Designing a nanobody against an SseB N-terminal domain-containing protein

The target, an SseB protein N-terminal domain-containing protein from Frankiaceae: MERELLTPSGQGDRGDADETLRAALVSRDEPAVAAALAGARVFVAIEARLVETDGDTGAEKTSEMVLVTLRVPSGATAIPAFSSVEALARWRRAARPVPVPGRLLGAEAVRAGHRAIVLDIAGPVMATIDGDLLRQLAAA

The starting nanobody, numbered sequentially along its chain: EVQLQASGGGLVQAGGSLRLSCAASRSLSSVLGMGWYRQAPGKQRELVASIFIDGYTYYPDSVKGRFAISRDNAENTVYLQMNSLKPEDTAVYYCNTLTFSNERFWGQGTQVTVSS

Predicted structure:
């Protein structure tokens, strides 16, 4: 049984979850998850997307790597984030993990107008960081 | 908002090399990635190289092995080293940033002309 997962660039990062963050997720205490996230490295996902041109017909297409985001029915957006490469692979095996400090993700999610960070959407334990917790993370 | 300026273009003989620079007004450590694109007359703008916050790079086959993107976070500058240039590489080259909202902010371009 041998299957190769996409791994982050960089030295020595095997894509394992931050231990403090993992413990907080298991506790299901969202304030604790947000606090742990501020000191953790997590992953966002990028994947290839065909980008059609505005030319006469749109026949020419290009491909570029973009951030994977979520859209809710209201039109609001959220960033899916992952505690580990394995957690991302459970959701979208073909997406490339990009390691990001949790505090940076919080600040940039707010700057970009996202309503929430959804951590580990495919399990085993999902957490949603929004509202005051997201604002606190962005200010950390 | 990020302000970007590409420079380093010029006229070069086929087989030659050029290095493009792109200076950013915002810290490169706070954007998701940077890219180089090119646009030849009458053609659509196309991706040439990407580099992400973690150092991952991506190249389309047309330039893979000939072009290399790099960044210098201390100087807030991204570079494109272009080797083994061909006449079909003639274009205006642009740099941009990719934000966490999937917005791209574009700089002014620099002309690269490769003579046969």
């Amino acid at each position: 049984m041998e299957r190769e997962l996409l791994t982050p660039s960089g030295q020595g990062d095997r894509g394992d979850a931050d231990e403090t963050l993992r413990a907080a997720l298991v506790s299901r205490d969202e304030p604790a998850v947000a606090a742990a996230l501020a000191g953790a490295r997590v992953f966002v996902a990028i994947e290839a997307r065909l980008v059609e041109t505005d030319g006469d017909t749109g026949a020419e297409k290009t491909s570029e790597m973009v951030l994977v985001t979520l859209r809710v029915p209201s039109g609001a957006t959220a960033i899916p984030a992952f505690s580990s490469v394995e957690a991302l692979a459970r959701w979208r095996r073909a997406a490339r993990p990009v390691p990001v400090p949790g505090r940076l993700l919080g600040a940039e999610a707010v700057r970009a107008g996202h309503r929430a960070i959804v951590l580990d959407i495919a399990g085993p334990v999902m957490a949603t960081i929004d509202g005051d917790l997201l604002r606190q993370l962005a200010a950390a | 908002e990020v302000q970007l300026q590409a420079s380093g273009g010029g006229l070069v003989q086929a087989g030659g090399s050029l290095r493009l620079s792109c200076a950013a007004s915002r810290s490169l450590s706070s954007v998701l990635g940077m890219g180089w694109y090119r646009q030849a007359p009458g053609k659509q703008r196309e991706l040439v190289a990407s580099i992400f916050i973690d150092g991952y790079t991506y190249y389309p086959d047309s330039v893979k092995g000939r072009f290399a993107i790099s960044r210098d976070n201390a100087e807030n500058t991204v570079y494109l080293q272009m080797n083994s240039l061909k006449p079909e590489d003639t274009a205006v080259y642009y740099c941009n940033t990719l934000t966490f909202s999937n917005e791209r902010f574009w700089g002014q371009g620099t002309q690269v002309t490769v003579s046969s």

All structures and binding effects here, however plausible, are computed rather than measured.

Q: What does F100->Y do in the binder's CDR3?

A: It is predicted to be neutral. Like phenylalanine, tyrosine rests against target L67, I79, L105 and E108 and makes a backbone hydrogen bond to H114, though it loses V100. The added hydroxyl finds no partner in this largely nonpolar site, and F100 stays.

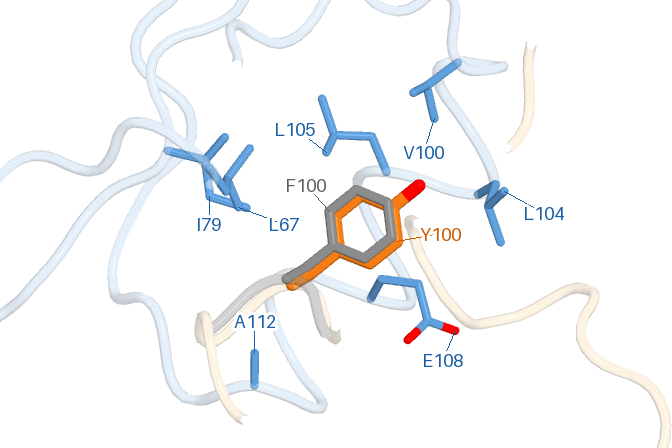
F100->Y near target L67, I79, L105 and E108, with the old side chain gray, the new one orange and target residues blue. Dashes in these pictures mark polar contacts in a single prediction; only those that persist from model to model count as bonds in the text.

Q: How does L98->I + F100->G fare in CDR3?

A: Predicted binding is about the same, so neither change is kept. Binder residue 98 remains a marginal contact. Glycine gives up the ring's packing but makes backbone hydrogen bonds to target E108 and H114. Binder S101 and N102 also lose packing, while framework Y37 and L47 pick up target S63 and T62, respectively, which may compensate.

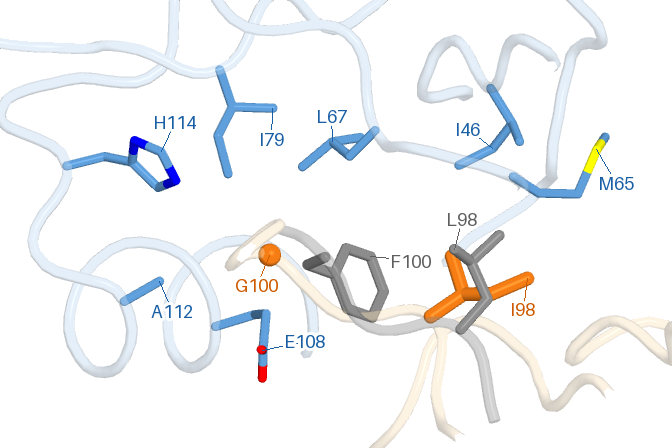
L98->I + F100->G, with target I46, M65, L67, E108 and H114.

Q: What about L32->F + D54->G, in CDR1 and CDR2?

A: The pair gives a predicted gain and makes the best design so far. Leucine packed only against target L67, whereas phenylalanine also reaches V44, I46 and V98, a hydrophobic patch on the strands. Aspartate lay against target P99; glycine only grazes V98 and P99. Binder F52 now meets target V98, I53 meets L104, and Y56 hydrogen bonds to R96.

Covering the patch and removing a charge beside it could both help, but this trial cannot separate them.

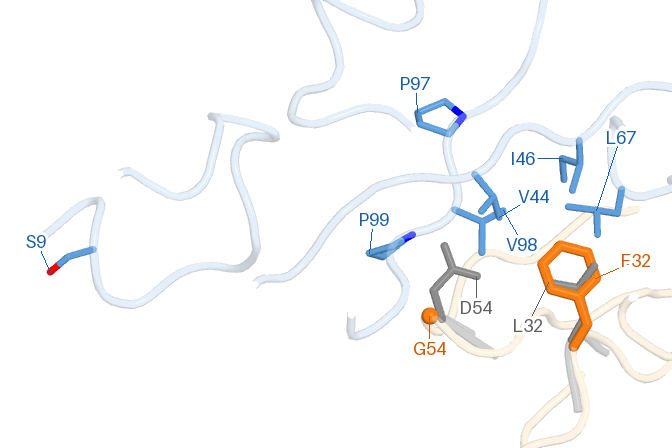
L32->F + D54->G, with target V44, I46, L67, V98 and P99.

Q: What happens with I53->H in CDR2?

A: Predicted binding hardly moves. Histidine keeps isoleucine's contact with target L104, on a helix, and adds P101. Its greater polarity may offset the wider reach, and I53 stays.

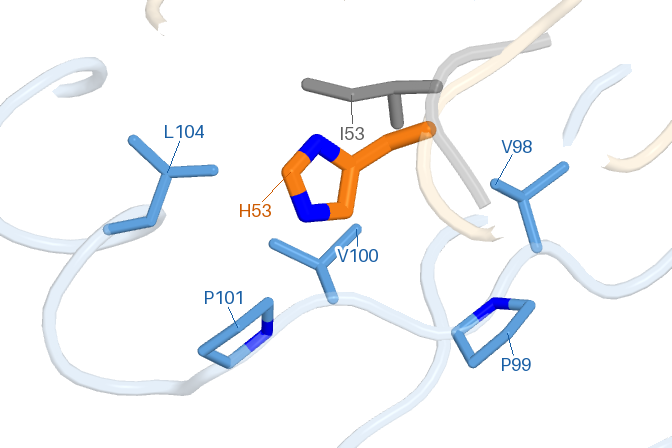
I53->H beside target P101 and L104.

Q: Does S29->R in CDR1 make a difference?

A: It is predicted to be neutral and is not kept. Serine and arginine both just brush target L104, and the new charge forms no salt bridge.

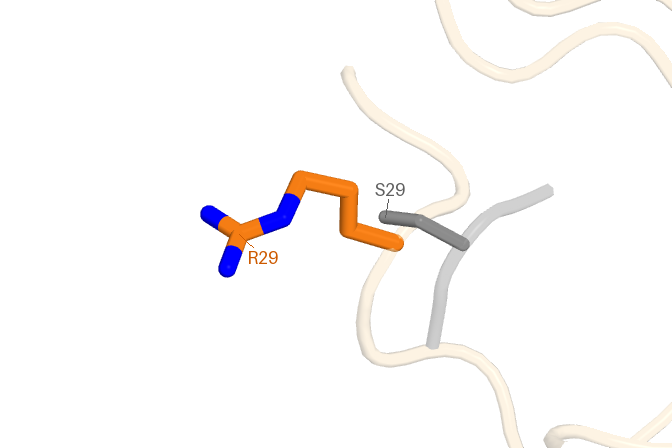
S29->R, with no target residue near enough to draw.

Q: What comes of S101->G in CDR3?

A: This is predicted to improve binding, and it joins the best design so far. Serine sat against target A112, while glycine only skims A112 and H114. Next door, binder F100 regains contact with target V100. Glycine's small size and flexible backbone may let that ring settle better.

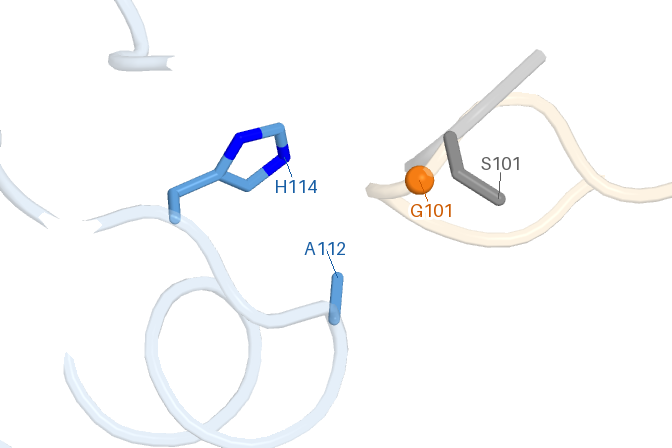
S101->G beside target A112 and H114.

Q: How does Y56->R + R104->P, in CDR2 and CDR3, turn out?

A: It brings a large predicted loss and is dropped. Binder Y56 had packed against target I46 and R96 and hydrogen bonded to R96. Binder R104 had formed a salt bridge with target E64 and a hydrogen bond to the M65 backbone.

The variant cannot be placed reliably on the target, so its contacts are unknown. Arginine at 56 might repel target R96, and proline at 104 cannot make the salt bridge and may distort the loop. Either or both could be responsible.

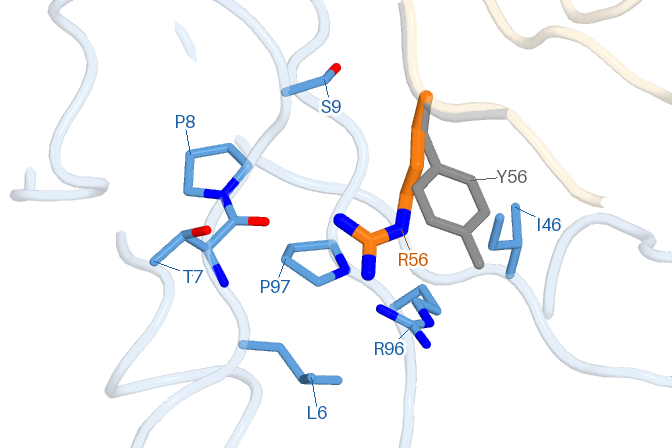
Y56->R near target I46 and R96, with the variant laid onto the earlier design's pose.

Q: What is the effect of G55->V in CDR2?

A: The variant is predicted to bind more weakly, so G55 stays. Glycine has no consistent target contact, and valine only grazes target Q11, so contacts explain little. The loop may need a backbone shape that is easy for glycine and awkward for a branched residue.

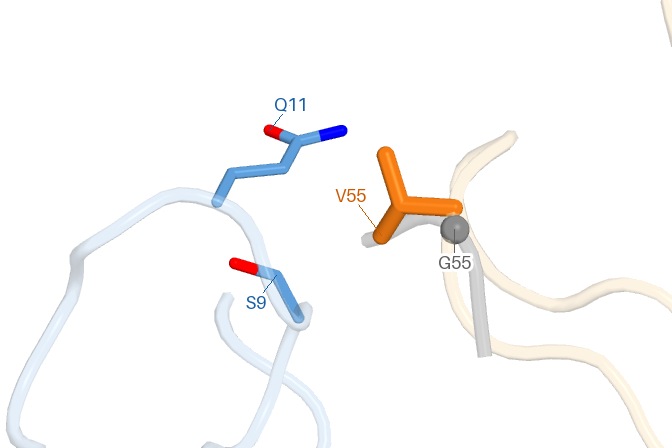
G55->V near target S9 and Q11.

Q: What does L98->P do in CDR3?

A: It is predicted to impair binding severely and is discarded. Leucine only brushed target M65 and V66. With proline, the binder shifts, and residue 98 forms a backbone hydrogen bond with target T128. Binder F32 loses target I46 and V98, and F52 loses M65. Proline's constrained backbone may disrupt the base of CDR3 and so move the whole binding face.

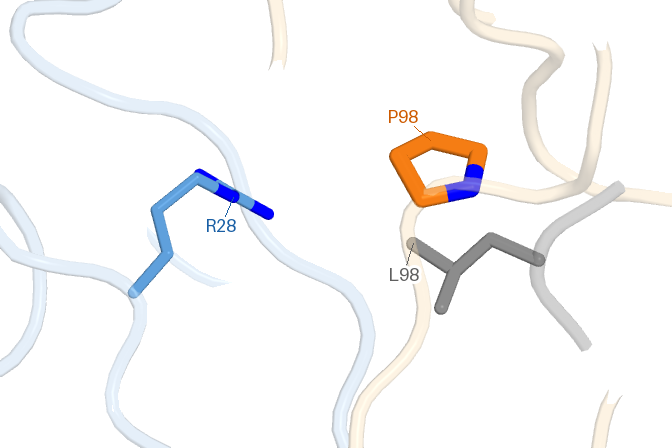
L98->P with target R28, the old binder laid onto the new pose.

Q: How about Y56->V in CDR2?

A: This is predicted to be beneficial and enters the best design so far. Tyrosine's packing with target I46 and R96 goes, as does its hydrogen bond. Valine instead sits against target V98, and the backbone of binder T57 now hydrogen bonds to R96. A compact nonpolar side chain may let CDR2 fit this strand more closely.

The earlier loss with Y56->R + R104->P is therefore unlikely to reflect a need for tyrosine.

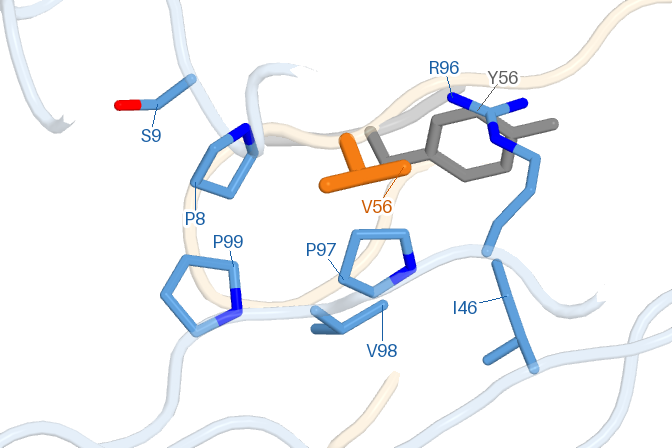
Y56->V among target I46, R96, V98 and P99.

Q: What follows from L98->R in CDR3?

A: There is no clear change in predicted binding, and L98 stays. Where leucine lightly touched target M65, V66 and L67, arginine lies against V66 and forms a salt bridge with E64. Binder R104, which already pairs with E64, loses its hydrogen bond to the M65 backbone, so the effects may cancel. Since isoleucine was also tolerated, alongside F100->G, proline's trouble probably lies in its backbone.

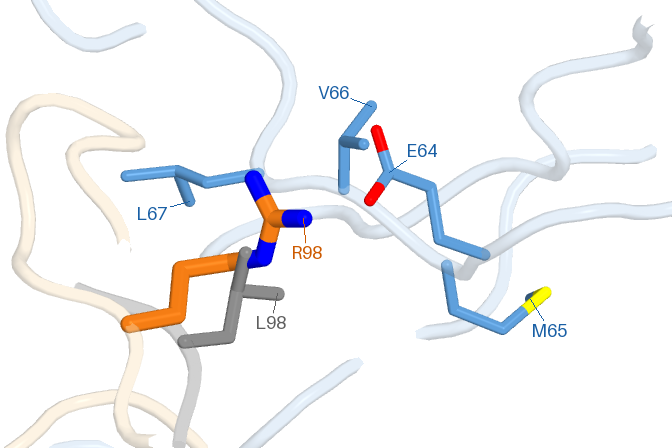
L98->R beside target E64, M65, V66 and L67.

Q: Does T57->S in CDR2 matter?

A: It is predicted to be neutral, and T57 stays. The hydrogen bond to target R96 comes from the binder's backbone and survives removal of the methyl group.

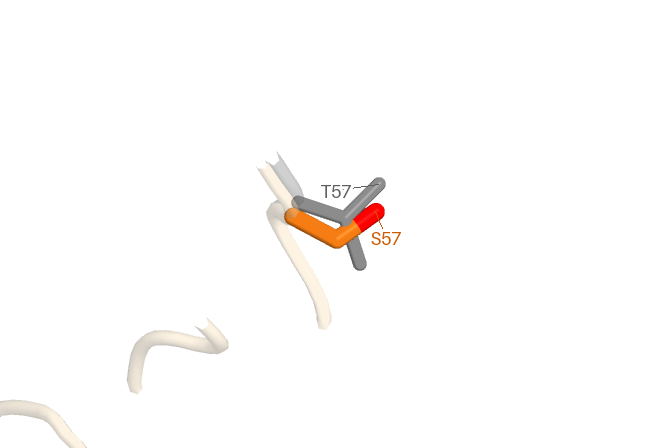
T57->S, with no target residue close enough to show.

Q: What happens with Y58->F in CDR2?

A: Predicted binding holds steady, and the change is not adopted. Both rings rest on target M65, which suggests the hydroxyl contributes little.

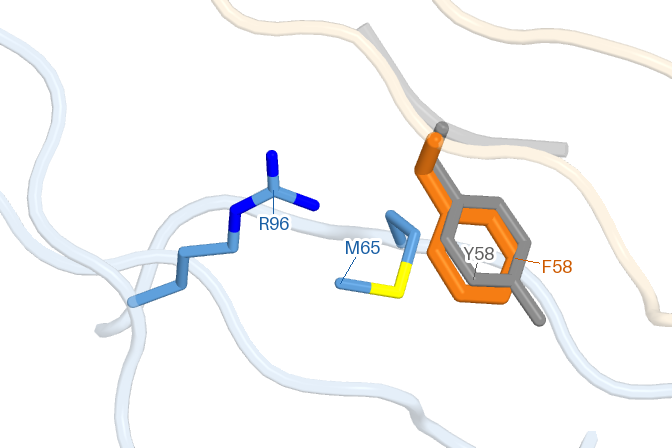
Y58->F near target M65 and R96.

Q: How does F52->W fare in CDR2?

A: The predicted effect is neutral, so F52 stays. Tryptophan covers the same target residues, I46, M65 and V98, but contacts around it rearrange. Binder Q44 gains a hydrogen bond to the target K61 backbone, Y58 meets target R96, and V56 moves from target V98 to P99. The hydrogen bonds from binder Y37 to target E64 and from binder T57 to target R96 disappear. These gains and losses seem to balance.

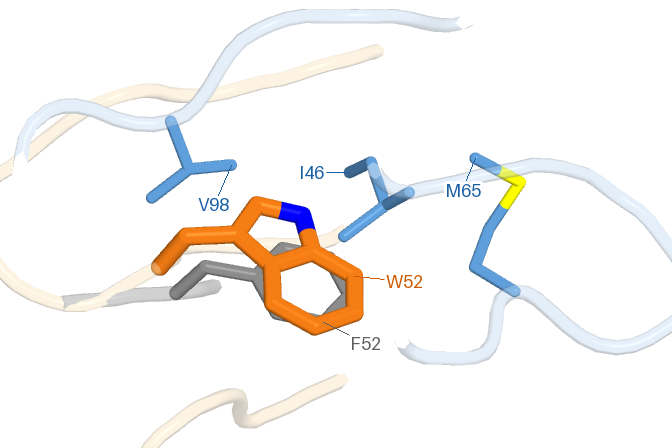
F52->W against target I46, M65 and V98.

Q: What does T57->L do in CDR2?

A: It is predicted to leave binding about unchanged and is not kept. Like threonine and serine, leucine hydrogen bonds to target R96 through its backbone, so the side chain appears to matter little.

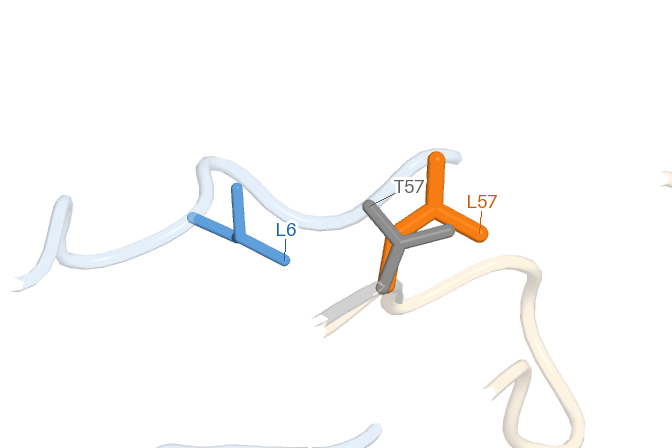
T57->L near target L6.

The best design overall carries L32->F + D54->G + Y56->V + S101->G. It has a confidently modelled interface and is predicted to bind far more tightly than the start.

Its sequence: EVQLQASGGGLVQAGGSLRLSCAASRSLSSVFGMGWYRQAPGKQRELVASIFIGGVTYYPDSVKGRFAISRDNAENTVYLQMNSLKPEDTAVYYCNTLTFGNERFWGQGTQVTVSS

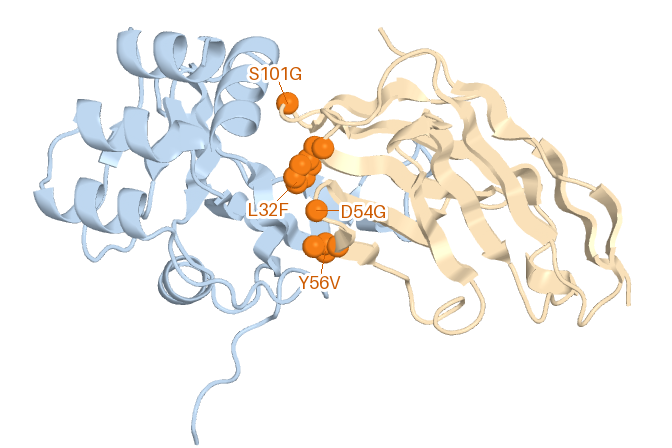
The final complex, with the target pale blue, the binder pale orange and the side chains that differ from the start as orange spheres.

What does this target want from a binder? The predictions favor nonpolar cover for its strand residues V44, I46, M65, L67 and V98. Aromatic rings at binder positions 32, 52 and 58 supply it, along with a compact valine at 56, while binder I53 meets target L104. Binder F100 sits among target L67, I79, V100, L105 and E108, though tyrosine does as well there, as does glycine when paired with L98->I.

Polar contacts complete the modelled interface. Binder R104 and Y37 engage target E64, binder R104 and N102 hydrogen bond to the backbone of target M65 and L67, and binder Q44 holds target T53 and E60. The binder's backbone at 57 and 100 reaches target R96 and H114. Most of these contacts were never tested alone.

The predictions also favor glycine at binder 55 and 101, and at 54 together with F32. They argue against proline at 98, valine at 55 and the combination Y56->R + R104->P. Extra charge at 29 or 98, or extra bulk at 52 or 57, brings no predicted gain.